Student: What is the target, and where does the antibody sit on it?

Tutor: It is the plasmid stabilization system protein ParE from an unclassified Imperialibacter, possibly just one domain of it. The modelled site is mainly helical, with hydrophobic side chains lying among charged ones.

Student: The target sequence is: MTFEVVIKPDAERDISESAIWYEKKVTGLGRDFLDALETMFLRLETRPLIYQPRYKLVRMAKLKRFPFCVHFTIEKEKIIVHAVLHTKKSPRIWLKRQK

The starting antibody Fv is: VH: QVQLPESGPRLVKPSETLSLTCSVSGETDSRVFRRLTWIRQHPGKGLEWIGNIQYPLPPDYSPSLKTRLTISIDTSKNQFYLRLNSATAADTAVYYCARFRRILVSDGDYANIMDVWGQGTTVTVSS VL: DIVMTQSPLSLPVTPGEPASISCRSSQSLLNSNGYNNLDWYLQKPGQSPQLLIYLGSLRFSGVPDRFSGSGSGTYFTLKISRVEAEDVGVYYCMQNLEVHLTFGQGTKVEIK

Structure prediction before any mutation:
């Protein structure tokens, strides 16, 4: 079963801010960050259920080379990415983004 | 059915700016920060990489063109742009837009491939 | 820059016969996972390039199994086991190890 990854605007902003920050630190590091995320999204498209729910049906997937987590829910055949946050940030940040 | 039609003036006068647009259509999935690439082909010659962009990062440019080259993207319009200043006859070529996509090869391994190319647009730089 | 050198540059063939094209890189294209960052493209007459082989040896979706890629490091080969009329065009190898992509000069395959 293959899922569709849908990235919400706030999550897109999270990604953009972090990629730019990394690229300013070291040329090429922002690209490595985006690559790591694209790899994670490929994994979520095929095997999202290996990440168990943590809070209000939200699942978290940690990147291997970067201290960031993808926060997502599964809705039918879609993976809804709500936030991409540093591992030390509270999940409550993205919960405030919801209605 | 992703499509990448290129457009712009077919004739450019020397010293003027060569400007091209690649319009991205048919993309149905939410892919973040796809990597878009310009490649050109001189008459009777091989393929030459010009540069790429992966929003929101700065573009990468061919060193030989870097001083004259600007690559940009408007994500709201799904349009990818090429500007090459101070055109000369040596810039006469077919210009292609292509995209990179990351694919899974096996568990834990992946590749970046240029799987979709535009049809190409011919630009002639002549007085 | 990684220099990519193809041989031969012109390859007249008879349909039904095999064809072989070589590609040499100025430095190793092997990544840490044991894959080579070497792709093969075919540009048919009047068309855009189309991907045939990636990572040195893997066929792209829809590419016939008569096409195969082999080699590692700095030397790679594309083989067509039985050339068909629709296989005419210019074949390019490309390195995808560095951001600055480079292509071989192309090998024109045409019917004798």
């Amino acid at each position: 079963m293959t899922f569709e990854v849908v990235i919400k605007p706030d999550a897109e902003r999270d990604i953009s801010e972090s990629a730019i920050w990394y690229e300013k630190k070291v040329t090429g590091l922002g690209r490595d960050f985006l690559d790591a995320l694209e790899t994670m999204f490929l994994r979520l498209e095929t095997r999202p259920l290996i990440y168990q729910p943590r809070y209000k049906l939200v699942r978290m997937a940690k990147l291997k080379r970067f201290p960031f987590c993808v926060h997502f829910t599964i809705e039918k055949e879609k993976i809804i990415v709500h936030a991409v946050l540093h591992t030390k940030k509270s999940p409550r940040i993205w919960l405030k983004r919801q209605k | 059915q992703v499509q990448l039609p290129e457009s712009g003036p077919r004739l450019v006068k020397p010293s003027e700016t060569l400007s091209l647009t690649c319009s991205v259509s048919g993309e149905t999935d939410s892919r973040v920060f796809r990597r878009l690439t310009w490649i050109r082909q001189h008459p009777g010659k091989g393929l030459e990489w010009i540069g790429n962009i992966q929003y929101p990062l700065p573009p990468d440019y061919s060193p030989s063109l870097k001083t004259r080259l600007t690559i940009s993207i408007d994500t709201s319009k799904n349009q990818f742009y090429l500007r090459l200043n101070s055109a000369t006859a040596a810039d006469t070529a077919v210009y292609y837009c292509a995209r990179f996509r990351r694919i899974l090869v096996s568990d834990g391994d992946y590749a970046n491939i240029m799987d979709v190319w535009g049809q190409g647009t011919t630009v002639t730089v002549s007085s | 820059d990684i220099v990519m050198t193809q041989s031969p540059l012109s390859l007249p063939v008879t349909p039904g016969e095999p064809a072989s094209i070589s590609c040499r890189s100025s430095q190793s294209l092997l990544n840490s996972n044991g894959y080579n960052n070497l792709d093969w493209y075919l540009q048919k007459p009047g068309q855009s390039p189309q991907l045939l082989i990636y990572l040195g040896s893997l066929r792209f979706s829809g590419v016939p199994d008569r096409f195969s890629g082999s080699g590692s490091g700095t030397y790679f080969t594309l083989k067509i086991s039985r050339v068909e009329a629709e296989d005419v065009g210019v074949y390019y190898c490309m390195q995808n190890l560095e951001v600055h992509l480079t292509f071989g000069q192309g090998t024109k395959v045409e019917i004798k």

How should I read the results?

Tutor: Every structure and every verdict on binding here comes from computation, not measurement. Numbering is sequential along each chain. Each variant is compared with the template, the best design so far.

Student: What happens with heavy S30K and Y55H?

Tutor: The pair is predicted to be harmless. In CDR-H1, heavy S30 only grazes target I7, and lysine finds no steady partner. In CDR-H2, heavy Y55 brushes target S16 and L34, while histidine brushes just L34. Both positions seem to have little to lose.

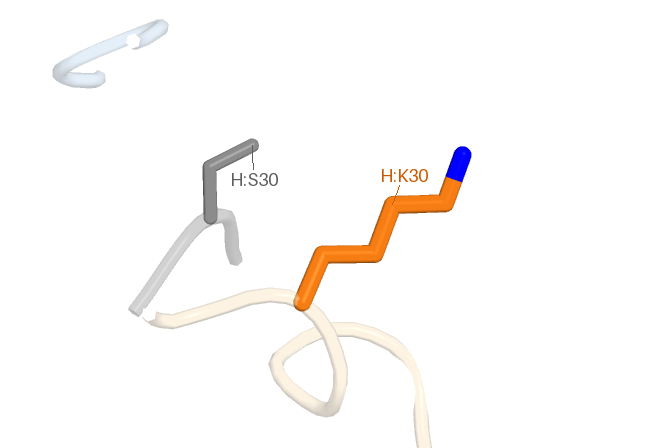
Heavy S30K, with the old binder overlaid on the new pose and no target residue near enough to draw; close-ups show old side chains in gray, new ones in orange and target residues in blue. Here and below, any dashes link polar atoms that lie close in one sampled model; only those that persist from model to model count as bonds in the text.

Student: And heavy F33D with P56L?

Tutor: That is a large predicted loss. Heavy F33 in CDR-H1 rests against target L34, and heavy P56 in CDR-H2 against target S16 and I20. The variant cannot be placed reliably, so its contacts are unknown. A charge beside leucine could be costly, as could a bulkier residue at 56, but this pair cannot separate them.

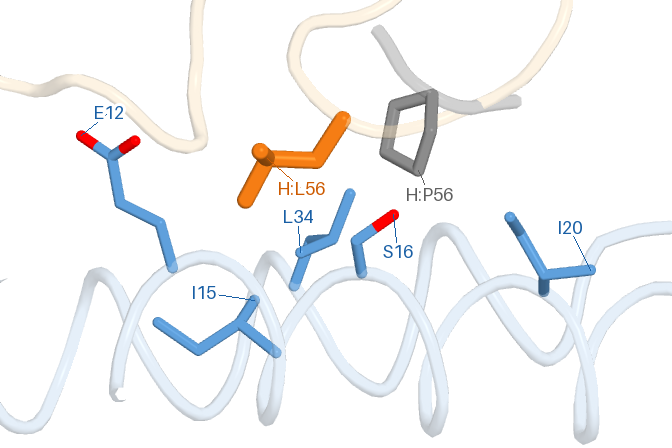
Heavy P56L, with target E12, I15, S16, I20 and L34.

Student: How about heavy F33I and Q54W?

Tutor: Predicted binding is about the same. Isoleucine keeps the hydrophobic contact with target L34. In CDR-H2, heavy Q54 hydrogen-bonds to target R31 and touches L34; tryptophan gives up that bond but lies against R31, L34 and D35. The broader contact may offset the lost bond.

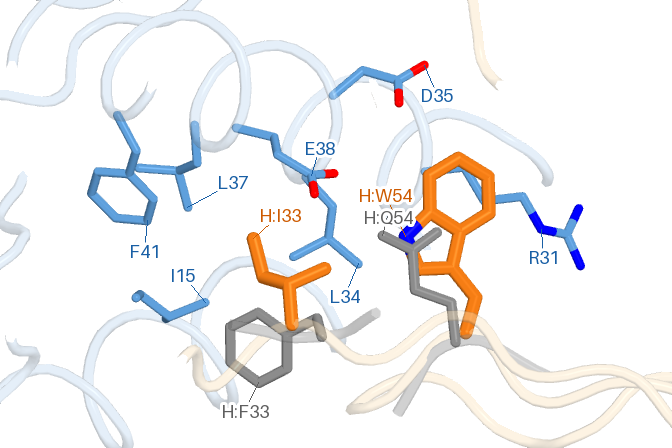
Heavy F33I and Q54W, with target residues including R31, L34 and D35.

Student: What does heavy Q54Y do?

Tutor: It is predicted to be helpful, and this variant becomes the template. Tyrosine replaces glutamine's hydrogen bond to target R31 with packing against R31 and L34. It also hydrogen-bonds to the target's D35 backbone and the D35 and E38 side chains. A ring tipped with a hydroxyl plausibly suits this border between hydrophobic and acidic surface.

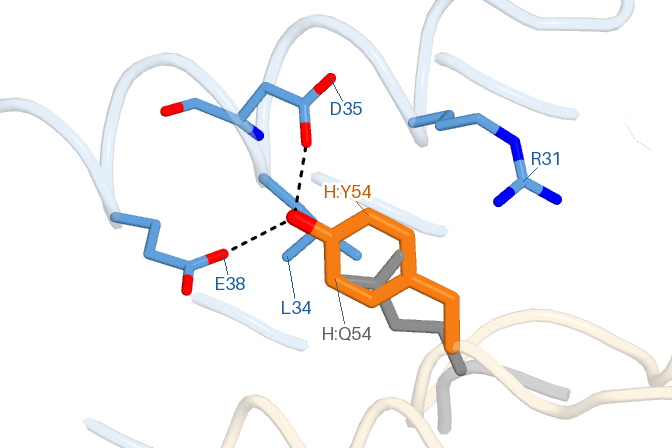
Heavy Q54Y, with target R31, L34, D35 and E38.

Student: What about heavy P56L alone?

Tutor: The variant is expected to be a weaker binder. In the template, proline nestles against target S16, A19, I20 and L34, whereas leucine only skims S16. Some contacts appear elsewhere, but heavy Y54 loses its hydrogen bond to target E38. Leucine is probably too bulky to settle here.

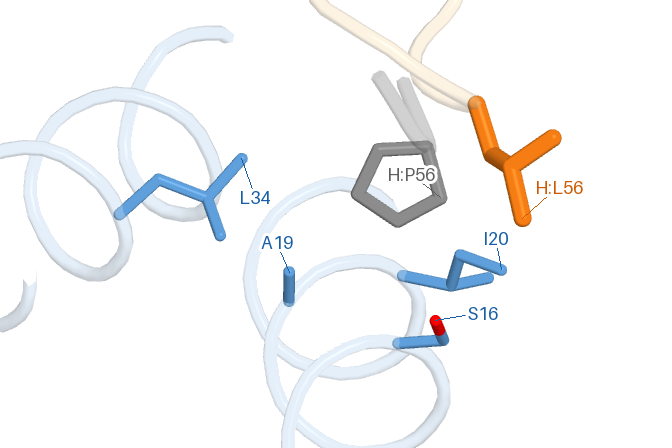
Heavy P56L, with target S16, A19, I20 and L34.

Student: And heavy T28I with L57I?

Tutor: Together they are predicted to be harmless. Heavy T28 in CDR-H1 only grazes target E4, and its replacement makes no steady contact. In CDR-H2, heavy I57 meets the same target residues as leucine: A19, E23, G30, R31 and L34. Matching size and hydrophobicity likely preserve the fit.

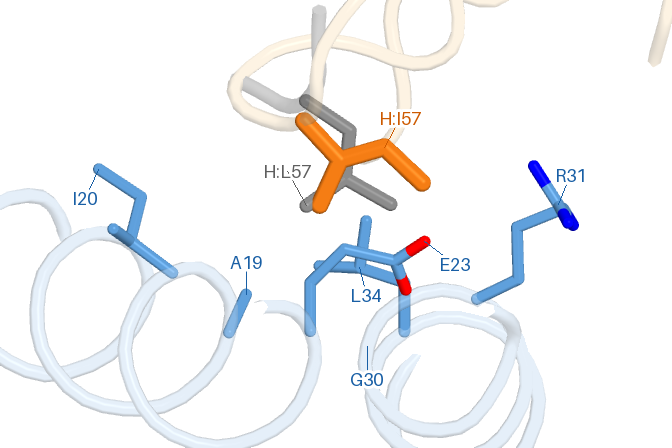
Heavy L57I, with target A19, I20, E23, G30, R31 and L34.

Student: Does heavy D107Y change anything?

Tutor: There is no clear predicted gain or loss. Neither aspartate nor tyrosine holds a steady target contact at this CDR-H3 position, so the ring apparently finds nothing to rest on.

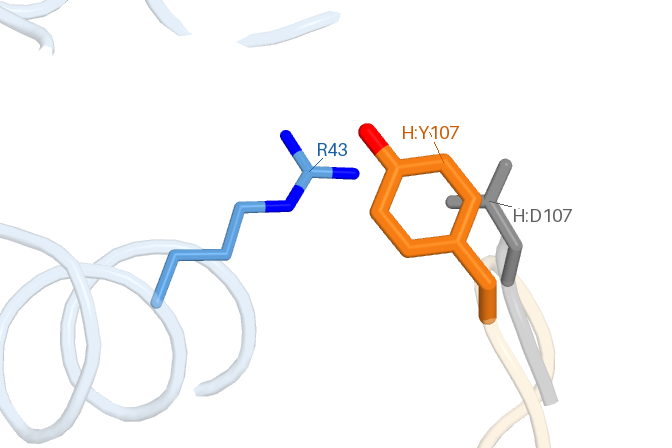
Heavy D107Y, with target R43.

Student: What comes of heavy D60E?

Tutor: This mutation is predicted to be harmless. Heavy D60 in CDR-H2 forms a salt bridge with target R31. The longer glutamate keeps the charge but not the bridge, and heavy Y54 loses its bond to target E38. Neither interaction seems decisive.

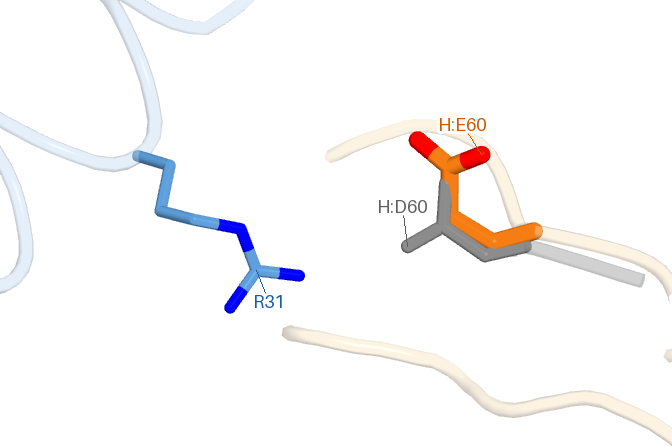
Heavy D60E, with target R31.

Student: And heavy T28I on its own?

Tutor: It is expected to bind much like the template. The faint contact with target E4 disappears while neighbouring contacts shift: heavy R31 gains a salt bridge to target E38, and heavy V32 leaves target E12 and I15. Those changes may cancel.

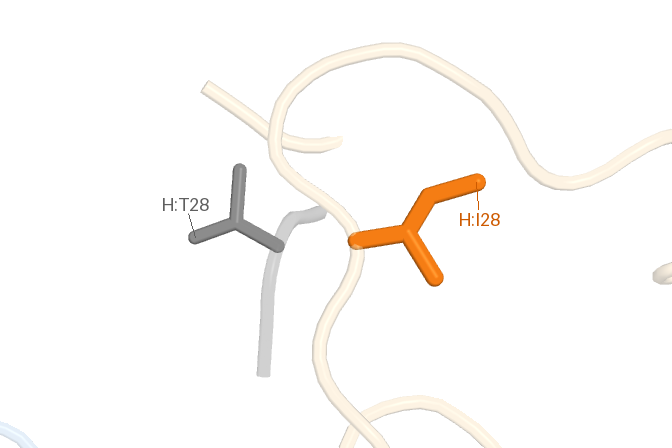
Heavy T28I, with the old binder overlaid on the new pose and no target residue near enough to draw.

Student: How does heavy L57Y fare?

Tutor: It is predicted to be very harmful. Tyrosine keeps leucine's contacts with target E23, G30, R31 and L34, drops A19, and hydrogen-bonds to the G30 and R31 backbone. Elsewhere, heavy R35 loses salt bridges to target D35 and E38, and heavy Y54 its bond to the D35 backbone, though heavy R102 gains bonds there. The larger ring may disturb how the surrounding loops sit.

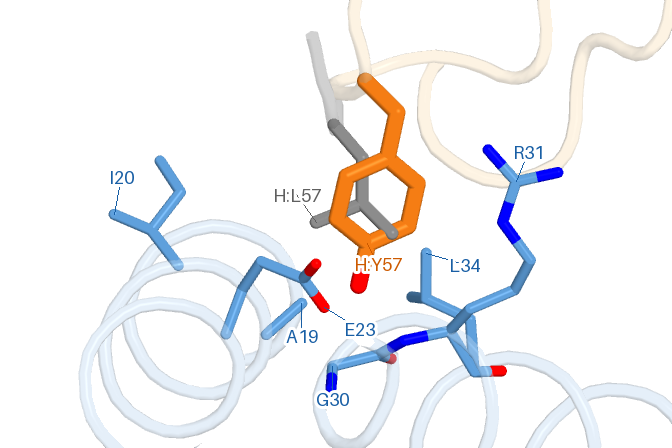
Heavy L57Y, with target A19, I20, E23, G30, R31 and L34.

Student: What about heavy G108E and Y110E?

Tutor: That brings a predicted gain, and both mutations enter the template. In CDR-H3, heavy G108 has no steady contact, but glutamate forms a salt bridge with target K64. Heavy Y110 lies against target T39 and L42 and hydrogen-bonds to R43; glutamate keeps T39, leaves L42 and forms a salt bridge with R43. Matching this basic patch with acids is the likely benefit, though neither mutation can be credited alone.

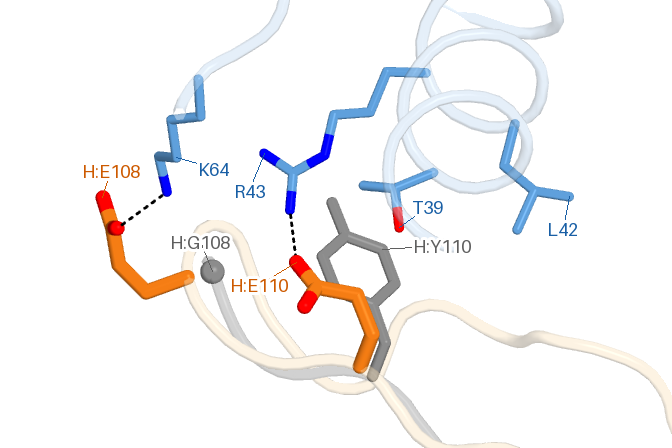
Heavy G108E and Y110E, with target T39, L42, R43 and K64.

Student: And heavy F33Y with D109S?

Tutor: The predicted change is negligible. Heavy F33 now sits against target I15, L34, L37, E38 and F41, yet tyrosine holds no steady contact. In CDR-H3, serine loses the faint touch of heavy D109 on target R43. The contacts do not explain why giving up so much packing is tolerated.

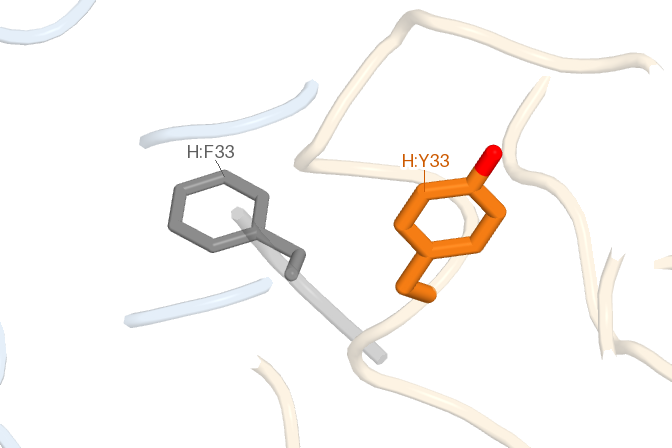
Heavy F33Y, with the old binder overlaid on the new pose and no target residue near enough to draw.

Student: What happens with heavy V32Y and Y54D?

Tutor: The variant is expected to be neither stronger nor weaker. In CDR-H1, heavy V32 touches target E12, while tyrosine reaches the hydrophobic I7 and F41. Aspartate at heavy 54 loses the bonds to target D35 and merely brushes R31 and L34. Meanwhile, heavy R34 gains salt bridges to target D35 and E38, so the new contacts may compensate.

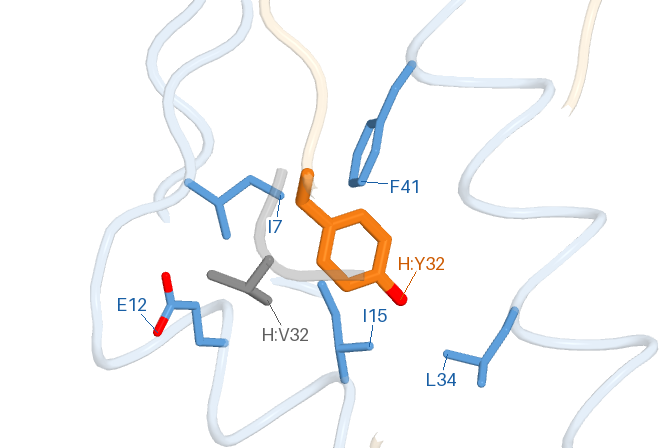
Heavy V32Y, with target I7, E12, I15, L34 and F41.

Student: How about heavy D60N?

Tutor: It is predicted to be harmless. Neutral asparagine loses the salt bridge to target R31 and makes no steady contact. As with glutamate, the result suggests that this bridge contributes little.

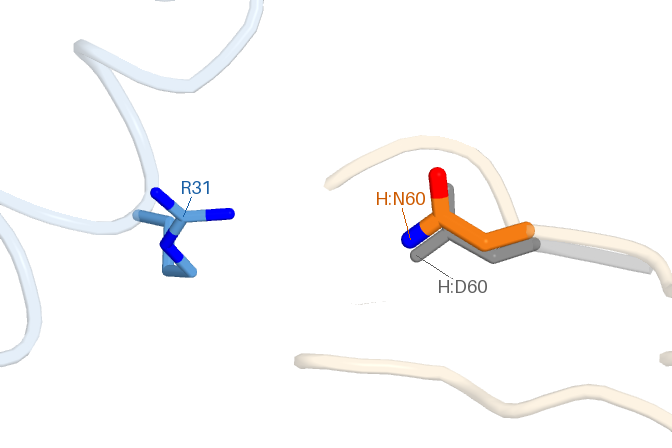
Heavy D60N, with target R31.

Student: And heavy L57Y together with L104F?

Tutor: Expect a much weaker binder, going by the prediction. Heavy Y57 keeps all of leucine's partners and hydrogen-bonds to the backbone of target A19 and G30. In CDR-H3, phenylalanine keeps the contacts of heavy L104 with target L42 and R43 and adds T39. However, heavy F33 slips off target L37 and E38. L57Y is the likely cause, given its large predicted loss alone; the effect of L104F stays unknown.

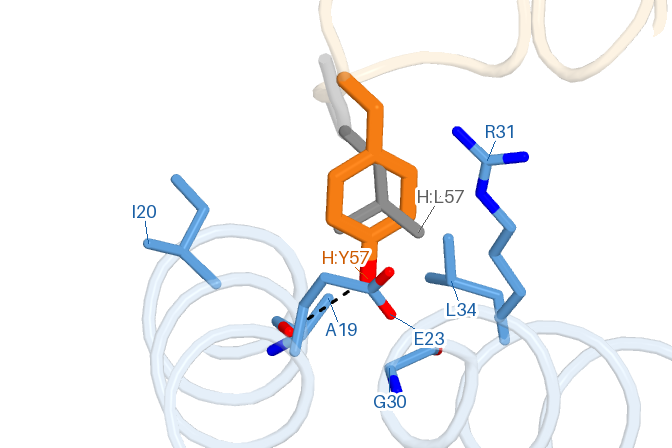
Heavy L57Y, with target A19, I20, E23, G30, R31 and L34.

Student: What does heavy Y55W do?

Tutor: Predicted binding holds about level. Tyrosine only brushes target L34, whereas tryptophan leans on E12. Nearby, heavy Y54 loses packing against target D35, and heavy L57 against I20, which may offset the new contact.

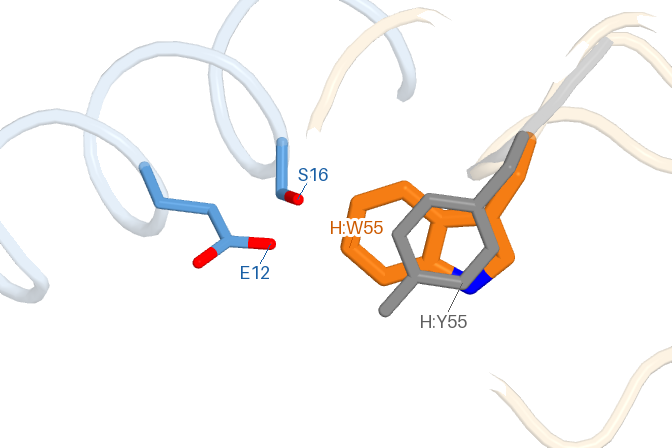
Heavy Y55W, with target E12 and S16.

Student: And heavy I103V?

Tutor: That is predicted to be harmless. Both side chains just graze target L42 from CDR-H3, so trimming a carbon presumably removes little.

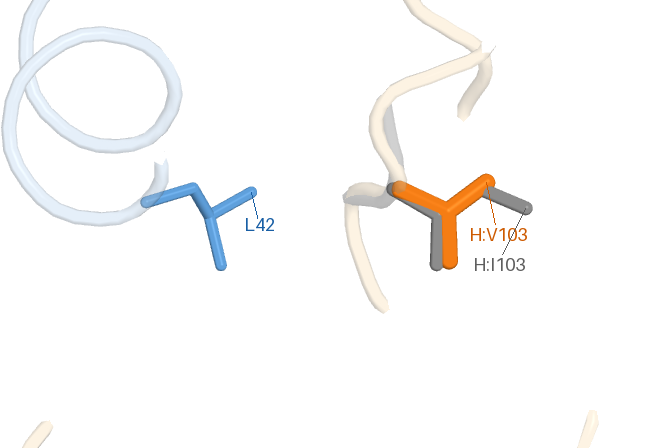
Heavy I103V, with target L42.

Student: What about heavy P56A and E108T?

Tutor: They give no clear predicted gain or loss. Of proline's partners, target S16, I20 and L34, alanine keeps I20. Threonine gives up the salt bridge to target K64 and only brushes R43. Heavy Y55 may compensate, touching target I15 and S16 and hydrogen-bonding to the E12 backbone. A small residue at heavy 56 seems easier to accommodate than leucine.

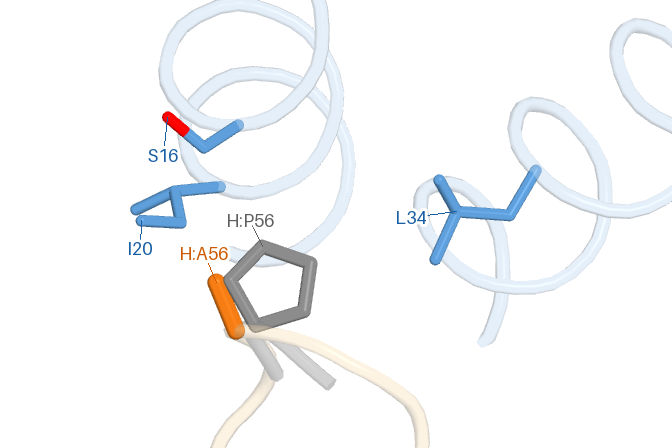
Heavy P56A, with target S16, I20 and L34.

Student: Which design comes out best overall?

Tutor: The one carrying heavy Q54Y, G108E and Y110E. It is expected to be a stronger binder than the starting antibody, and its interface is modelled with confidence.

Its sequence is: VH: QVQLPESGPRLVKPSETLSLTCSVSGETDSRVFRRLTWIRQHPGKGLEWIGNIYYPLPPDYSPSLKTRLTISIDTSKNQFYLRLNSATAADTAVYYCARFRRILVSDEDEANIMDVWGQGTTVTVSS VL: DIVMTQSPLSLPVTPGEPASISCRSSQSLLNSNGYNNLDWYLQKPGQSPQLLIYLGSLRFSGVPDRFSGSGSGTYFTLKISRVEAEDVGVYYCMQNLEVHLTFGQGTKVEIK

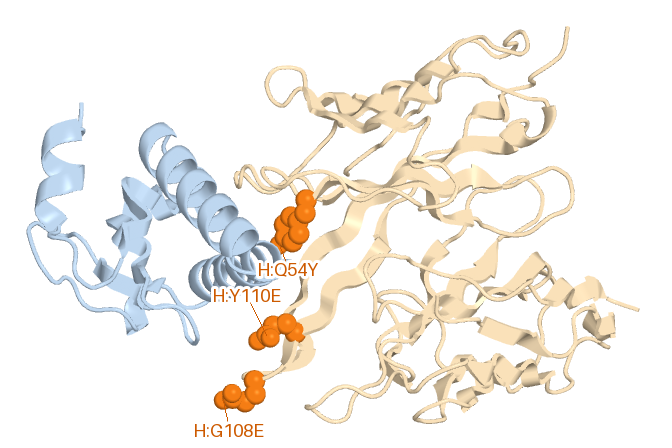
The whole final complex, with the target in pale blue, the binder in pale orange and side chains that differ from the start as orange spheres.

Student: So what does this target want from a binder?

Tutor: The predictions favor hydrophobic packing around target L34, with matching charges beside it, supplied almost entirely by the heavy chain. Heavy 57 suits a medium aliphatic residue, leucine or isoleucine, and heavy 56 a compact one, proline or perhaps alanine. Tyrosine at heavy 54, packing while hydrogen-bonding to target D35, is the only mutation with a predicted gain on its own, though tryptophan and aspartate are tolerated alongside other changes. Heavy F33 covers the patch around target L37 and F41, but isoleucine and tyrosine also pass in paired variants.

For charge, the best design sets heavy R31, R35 and R102 against the target's acidic D35, E38 and E45, an arrangement these variants do not test directly. Glutamates at heavy 108 and 110 are favored as a pair, facing target K64 and R43, although the K64 bridge may be dispensable. The substitutions tried at heavy 28, 30, 55, 60, 103, 107 and 109 make little predicted difference.

The predictions argue against tyrosine at heavy 57 and leucine at heavy 56, with or without aspartate at heavy 33. At those CDR-H2 positions, fit appears to matter more than extra bulk or added hydrogen bonds.